The target is acetone carboxylase from Agrococcus casei, possibly a single domain of it: MTMLGFGSTPTYPQCSKTACREEAKWVVNWRNPKIHDADRIKQWAACDDHRDELYDFVAARDFPVSITPFGIEVSEI

The starting binder is a nanobody, numbered sequentially along its chain: DVQLVESGGGLVQAGGSLRVSCAASGRTSRTAAMGWFRQAPGKEREFVAAIALLIHETYYADSVKGRFTISRDSAKNTVYLQMNSLKPEDTAVYYCAASLNIDLDYARRTTFYDYWGQGTQVTVSS

Predicted starting complex, target first:
């Protein structure tokens, strides 16, 4: 994970969207119920600009998906 | 639903370079990944490289890592495989593939891919 940050604040991860270098503020949590057990959750990091696009891409497949603020652990969805 | 057309194959001397391209058309908005496989005569189709289309992820077979680079041009729905330092054992038909599945843990498997191109021949001579 590439980190971008300056000053005294914690370093945030980079948005997962292709070609995006913005700081991620959100996590898109998802799983593939056809392939994985319910406890295998995948995570994409997202900036404000790409949060909804990444969410919608997963949701269009009817996969379980949720959005949480960055730094929140998710154990199920 | 999705049609894939490879181009750029040909004959090249060992140590040389070649770029193959895969243009995707049709209902491409749900495509989550694209990849390259290759098949030499008498062998099984083997994984070469894959790229996620929405997120920054690429994957390479060990045999090509450091020599081959997969990339895409999002404006053109086109994926490229830049092949450098080519060896005679790279000789094969190269197939482009596309997947609707977003779980790229499985991108090395042929069963992960939903659509396949017709292939382009790459021949590397000594």
């Amino acid at each position: 994970m590439t980190m971008l940050g300056f000053g005294s604040t914690p370093t945030y991860p980079q948005c997962s969207k292709t070609a995006c270098r913005e700081e991620a503020k959100w996590v898109v949590n998802w799983r593939n119920p056809k392939i994985h057990d319910a406890d295998r959750i995948k995570q994409w990091a997202a900036c404000d600009d790409h949060r909804d696009e990444l969410y919608d891409f997963v949701a269009a497949r009817d996969f379980p998906v949720s959005i949480t603020p960055f730094g929140i652990e998710v154990s199920e969805i | 639903d999705v049609q894939l057309v490879e181009s750029g194959g040909g004959l090249v001397q060992a140590g040389g370079s070649l770029r193959v391209s895969c243009a995707a058309s049709g209902r491409t908005s749900r495509t989550a990944a694209m990849g390259w496989f290759r098949q030499a005569p008498g062998k099984e189709r083997e994984f070469v490289a894959a790229i996620a289309l929405l997120i920054h992820e690429t994957y390479y077979a060990d045999s090509v890592k450091g020599r081959f680079t997969i990339s895409r041009d999002s404006a053109k729905n086109t994926v490229y495989l830049q092949m450098n330092s080519l060896k005679p054992e790279d000789t094969a038909v190269y197939y482009c593939a596309a997947s609707l599945n977003i779980d790229l843990d499985y991108a090395r498997r042929t069963t992960f891919y939903d659509y396949w191109g017709q292939g382009t021949q790459v021949t590397v001579s000594s």

All structures and outcomes here are computed predictions, untested by experiment.

## I55Q and N101H

In the binder's CDR2, I55 packs against target S16 and W44, while N101 in CDR3 grazes target N32. What happens with I55Q and N101H?

The predicted effect is strongly negative, and the starting design remains the parent sequence. No reliable pose emerges. Polar glutamine may suit the W44 ring poorly, though either swap could be responsible.

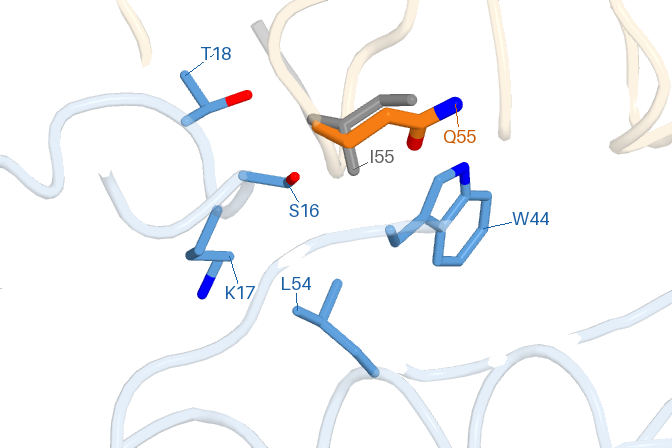
I55Q near target S16, T18 and W44, with the old side chain gray, the new one orange and target residues blue. Only one of the repeated predictions is pictured each time, with dashes for its possible hydrogen bonds; the description keeps to bonds found in a majority of the models.

## I55L and I102V

Binder I55 rests on target S16 and W44, and CDR3's I102 meets target W30, W44, F57, V58, R61 and F63. How do I55L and I102V fare?

This variant scores far below the parent sequence and cannot be placed confidently. Both swaps preserve hydrophobicity, so the altered branching at 55 or shorter reach at 102 may matter.

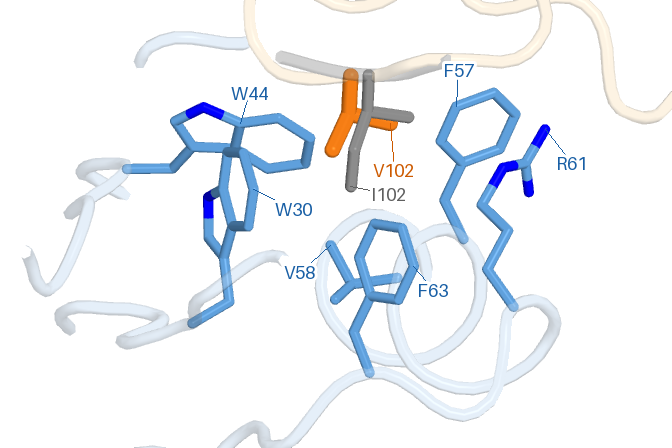
I102V among target W30, W44, F57 and F63.

## S29G and L54Y

Binder S29, in CDR1, brushes target F57, and binder L54, in CDR2, packs against the target's K17, L54 and F57. What follows from S29G and L54Y?

The pair ranks lower and is dropped. G29 makes no lasting contact. Y54 keeps its backbone hydrogen bonds to target T18 and touches F57, but loses target K17 and L54, suggesting that the ring fits poorly.

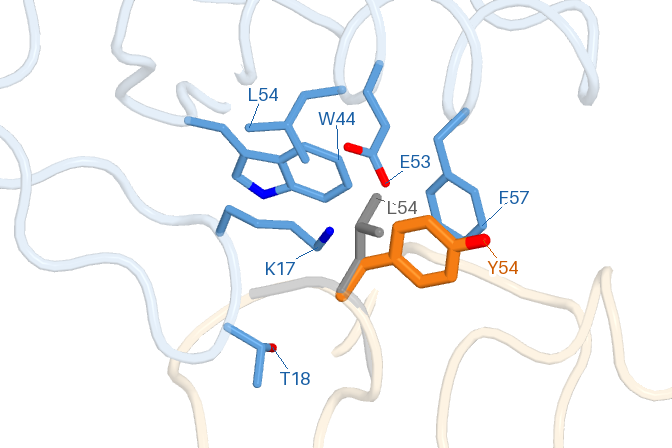
L54Y beside target K17, T18, L54 and F57.

## L54I

Binder L54 lies against target K17, L54 and F57. What does L54I do alone?

It is predicted to strengthen binding, and this variant becomes the parent sequence. I54 keeps those neighbors and adds target W44 and E53, so branching nearer the backbone probably fills the site better. Target R61 also trades contacts with binder L100 and I102 for hydrogen bonds to the backbone of binder S29 and T31.

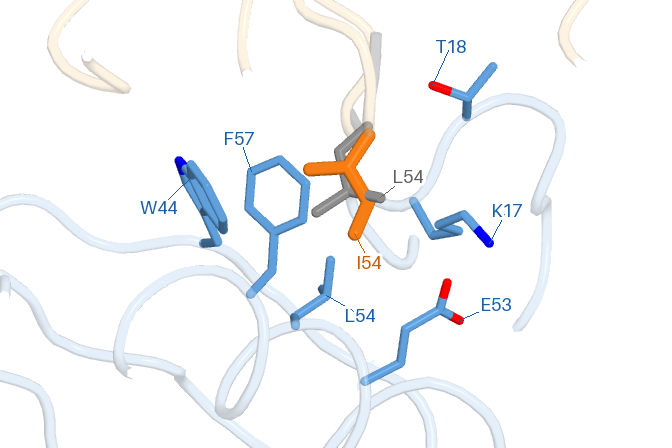
L54I with target K17, W44, E53, L54 and F57.

## S29Q and I55F

The backbone of binder S29 now bonds to target R61, while binder I55 still meets target S16 and W44. Where do S29Q and I55F rank?

They rank far lower, without a dependable pose, and are discarded. Phenylalanine may be too bulky beside W44, but this pair cannot separate the causes.

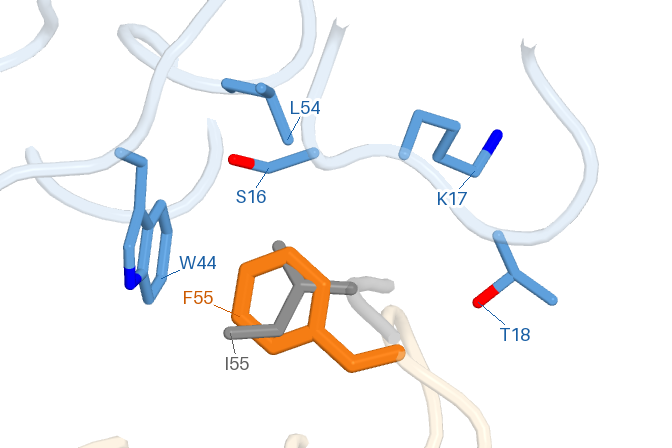
I55F near target S16, T18 and W44.

## D103L and Y106F

In CDR3, D103 forms a salt bridge with target K42, hydrogen-bonds to target N32 and touches target W30. Binder Y106 leans on target I35. What is the effect of D103L and Y106F?

The predicted effect is sharply negative, so the parent sequence stays. The model finds no convincing arrangement. Leucine cannot form the salt bridge, a plausible cause, although the lost tyrosine hydroxyl may count too.

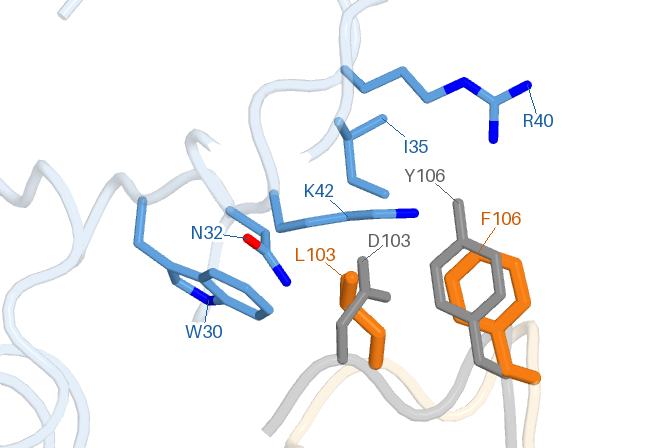
D103L and Y106F with target W30, N32, I35, R40 and K42.

## N101I and D103V

Binder N101 lightly touches target F63, and binder D103 engages target W30, N32 and K42. How do N101I and D103V compare?

The variant scores far below the parent sequence, and its placement is uncertain. Again a nonpolar residue replaces the aspartate, hinting that K42 needs an acidic partner.

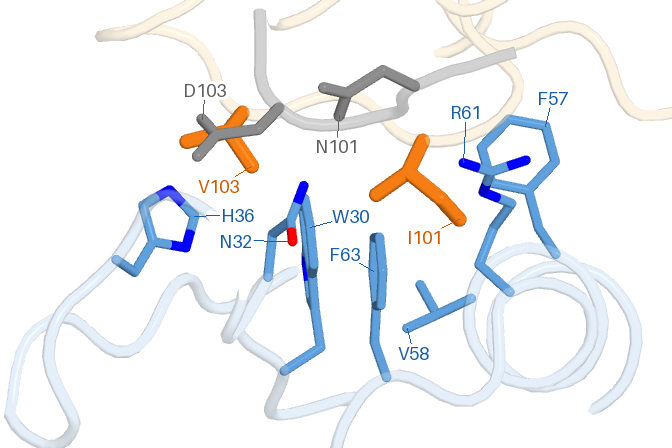
D103V and N101I near target W30, N32 and F63.

## I54F and I55V

Binder I54 contacts target K17, W44, E53, L54 and F57, and its neighbor I55 contacts target S16 and W44. What comes of I54F and I55V?

Together they are predicted to weaken binding greatly, and neither is kept. V55 preserves the old contacts, whereas F54 loses target W44, E53 and L54, making the ring the likelier cause. The bonds from binder S29 and T31 to target R61 also disappear.

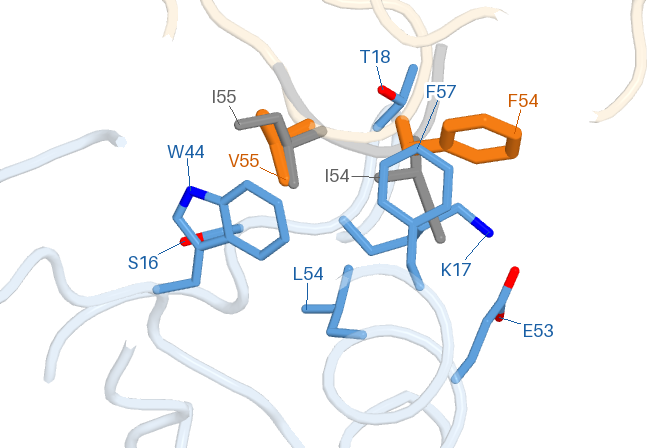
I54F and I55V with target S16, K17, W44, E53, L54 and F57.

## I55F

Binder I55 packs on target S16 and W44, with its backbone bonded to target T18. How does I55F perform by itself?

It ranks far lower and yields no trustworthy pose. This swap alone is enough for a large loss, probably because the space beside W44 cannot hold a ring.

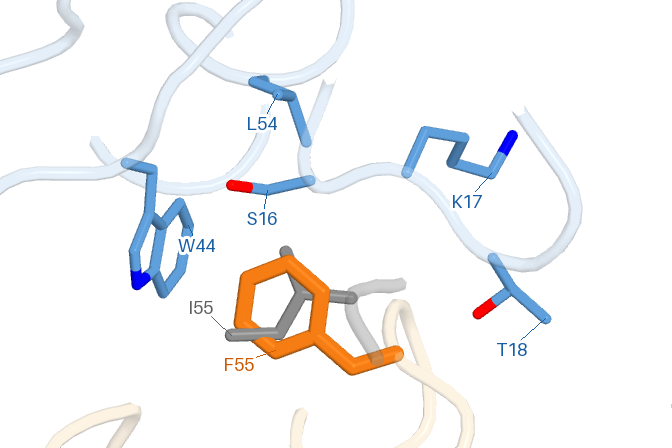
I55F beside target S16, T18 and W44.

## I54Q and I102D

Binder I54 and I102 both touch target W44 and F57, within a largely hydrophobic patch. What do I54Q and I102D bring?

The variant falls far below the parent sequence, with no credible placement. Burying an amide and a charge among nonpolar side chains is probably costly, though their shares are unknown.

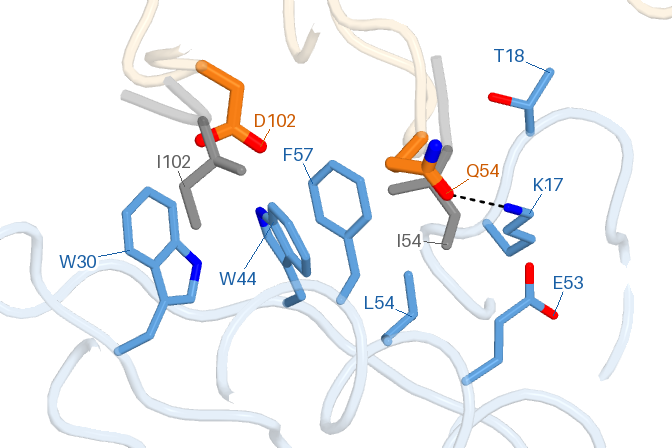
I54Q and I102D among target W30, W44, L54 and F57.

## T31I and I55V

In CDR1, the backbone of T31 bonds to target R61, while binder I55 sits against target S16 and W44. What results from T31I and I55V?

The predicted effect is positive, and both swaps enter the parent sequence. V55 retains isoleucine's contacts, I31 only skims target F57 and R61, and binder R30 gains packing against R61. That packing may help, but neither swap can be credited alone.

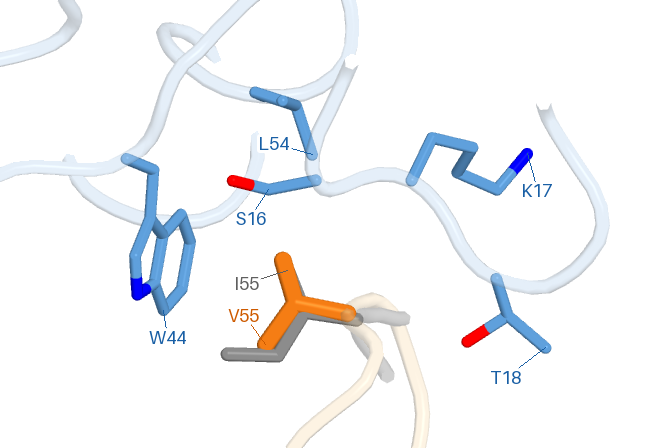
I55V next to target S16, T18 and W44.

## R30S and V55I

Binder R30 packs against target R61 and hydrogen-bonds to the backbone of target A60, and binder V55 meets target S16 and W44. How do R30S and V55I score?

They score below the parent sequence, which stands. I55 makes the same contacts as valine, while S30 keeps only a backbone bond to R61. Losing arginine's long reach is the more visible explanation.

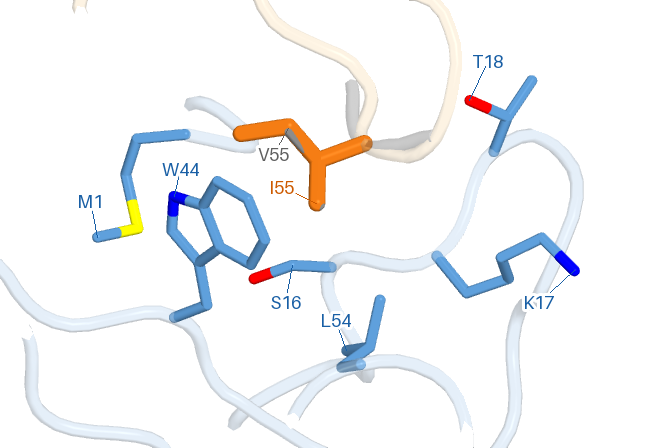
V55I alongside target S16, T18 and W44.

## I31Y and I54D

Binder I31 skims target F57 and R61, and binder I54 nestles among target K17, W44, E53, L54 and F57. What happens with I31Y and I54D?

Binding is predicted to weaken greatly, so both are dropped. Y31 bonds to R61 through its backbone. D54 gains a salt bridge with K17, but sits near negatively charged E53 and keeps only F57 as a packing partner. The bridge probably cannot repay those costs.

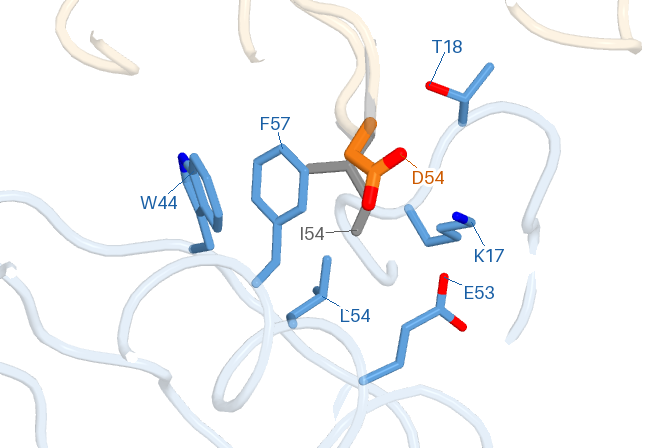
I54D with target K17, E53, L54 and F57.

## A32Q and D105E

Binder A32, in CDR1, touches target F57, and CDR3's D105 pairs with target K42. Where do A32Q and D105E land?

This variant ranks far lower and is set aside. Q32 adds a hydrogen bond to target R61, and E105 bridges to both target R40 and K42. However, binder S29 and R30 lose their hydrogen bonds to the target, so the larger glutamine may displace CDR1.

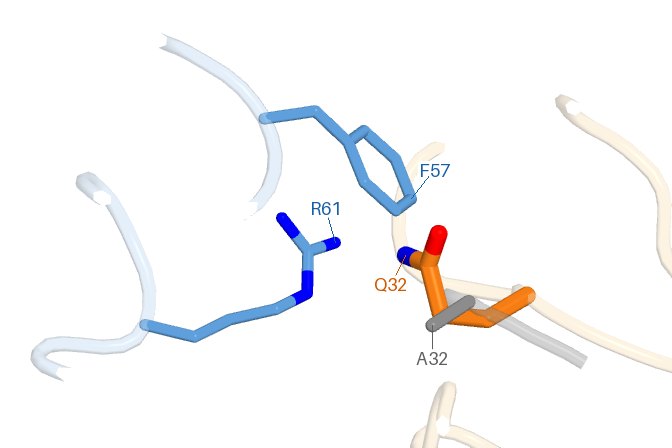
A32Q beside target F57 and R61.

## I102M and D103T

Binder I102 packs among target W30, W44, F57, V58 and F63, and binder D103 engages target N32 and K42. What do I102M and D103T change?

The predicted effect is strongly negative, leaving the parent sequence in place. M102 keeps those neighbors and adds target R61, which loses contacts with binder S29 and R30. T103 still bonds to N32 but lacks the K42 salt bridge. Either loss could explain the drop.

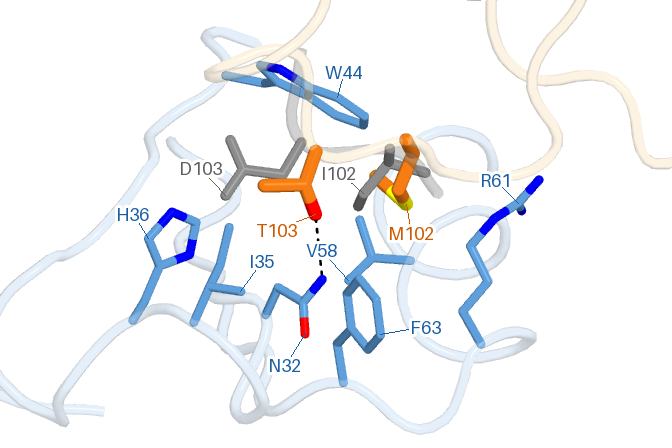
I102M and D103T near target N32, I35, W44, R61 and F63.

## H56R and L100A

CDR2's H56 hydrogen-bonds to the backbone of target S16, K17 and A19 and touches target T18 and A19. CDR3's L100 grazes target R61. How do H56R and L100A fare?

The variant scores above the parent sequence and replaces it. R56 bonds to the backbone of target C15, K17 and C20 and keeps the S16 link, while A100 still only grazes R61. Arginine's long, donor-rich side chain plausibly suits this loop's carbonyls, though the swaps are not tested separately.

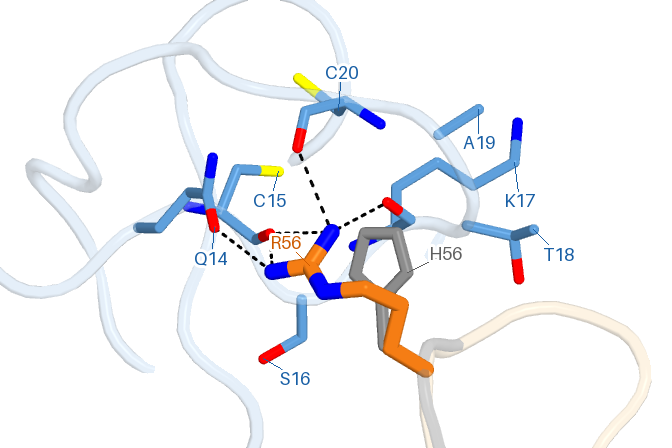
H56R along target C15, S16, K17, A19 and C20.

## What the predictions favor

The best design carries T31I, L54I, I55V, H56R and L100A, and ranks far higher than the start: DVQLVESGGGLVQAGGSLRVSCAASGRTSRIAAMGWFRQAPGKEREFVAAIALIVRETYYADSVKGRFTISRDSAKNTVYLQMNSLKPEDTAVYYCAASANIDLDYARRTTFYDYWGQGTQVTVSS

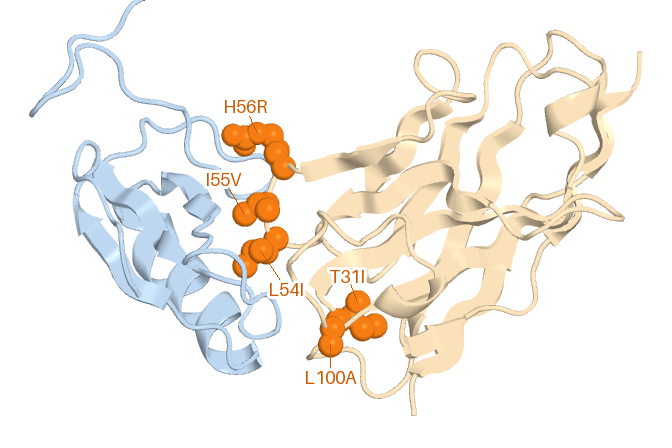
The final complex, with the target pale blue, the binder pale orange and side chains that differ from the start as orange spheres.

The predictions favor aliphatic side chains branched near the backbone around target W44 and F57: isoleucine at binder 54 and 102, and valine or isoleucine at 55. Binder 54 to 56 also hold the target's C15 to C20 loop through backbone hydrogen bonds, with arginine at 56 in the best design.

Around this core, they favor acidic binder D103 and D105 facing target K42 and R40, with binder Y106 against target I35. In CDR1, they favor a long arginine at 30 and a small alanine at 32, with the loop's backbone bonded to target R61.

Avoid aromatic or polar residues at binder 54 and 55, replacing I102, and removing the charge at 103. Most of these warnings rest on paired swaps, and only L54I and I55F are judged alone.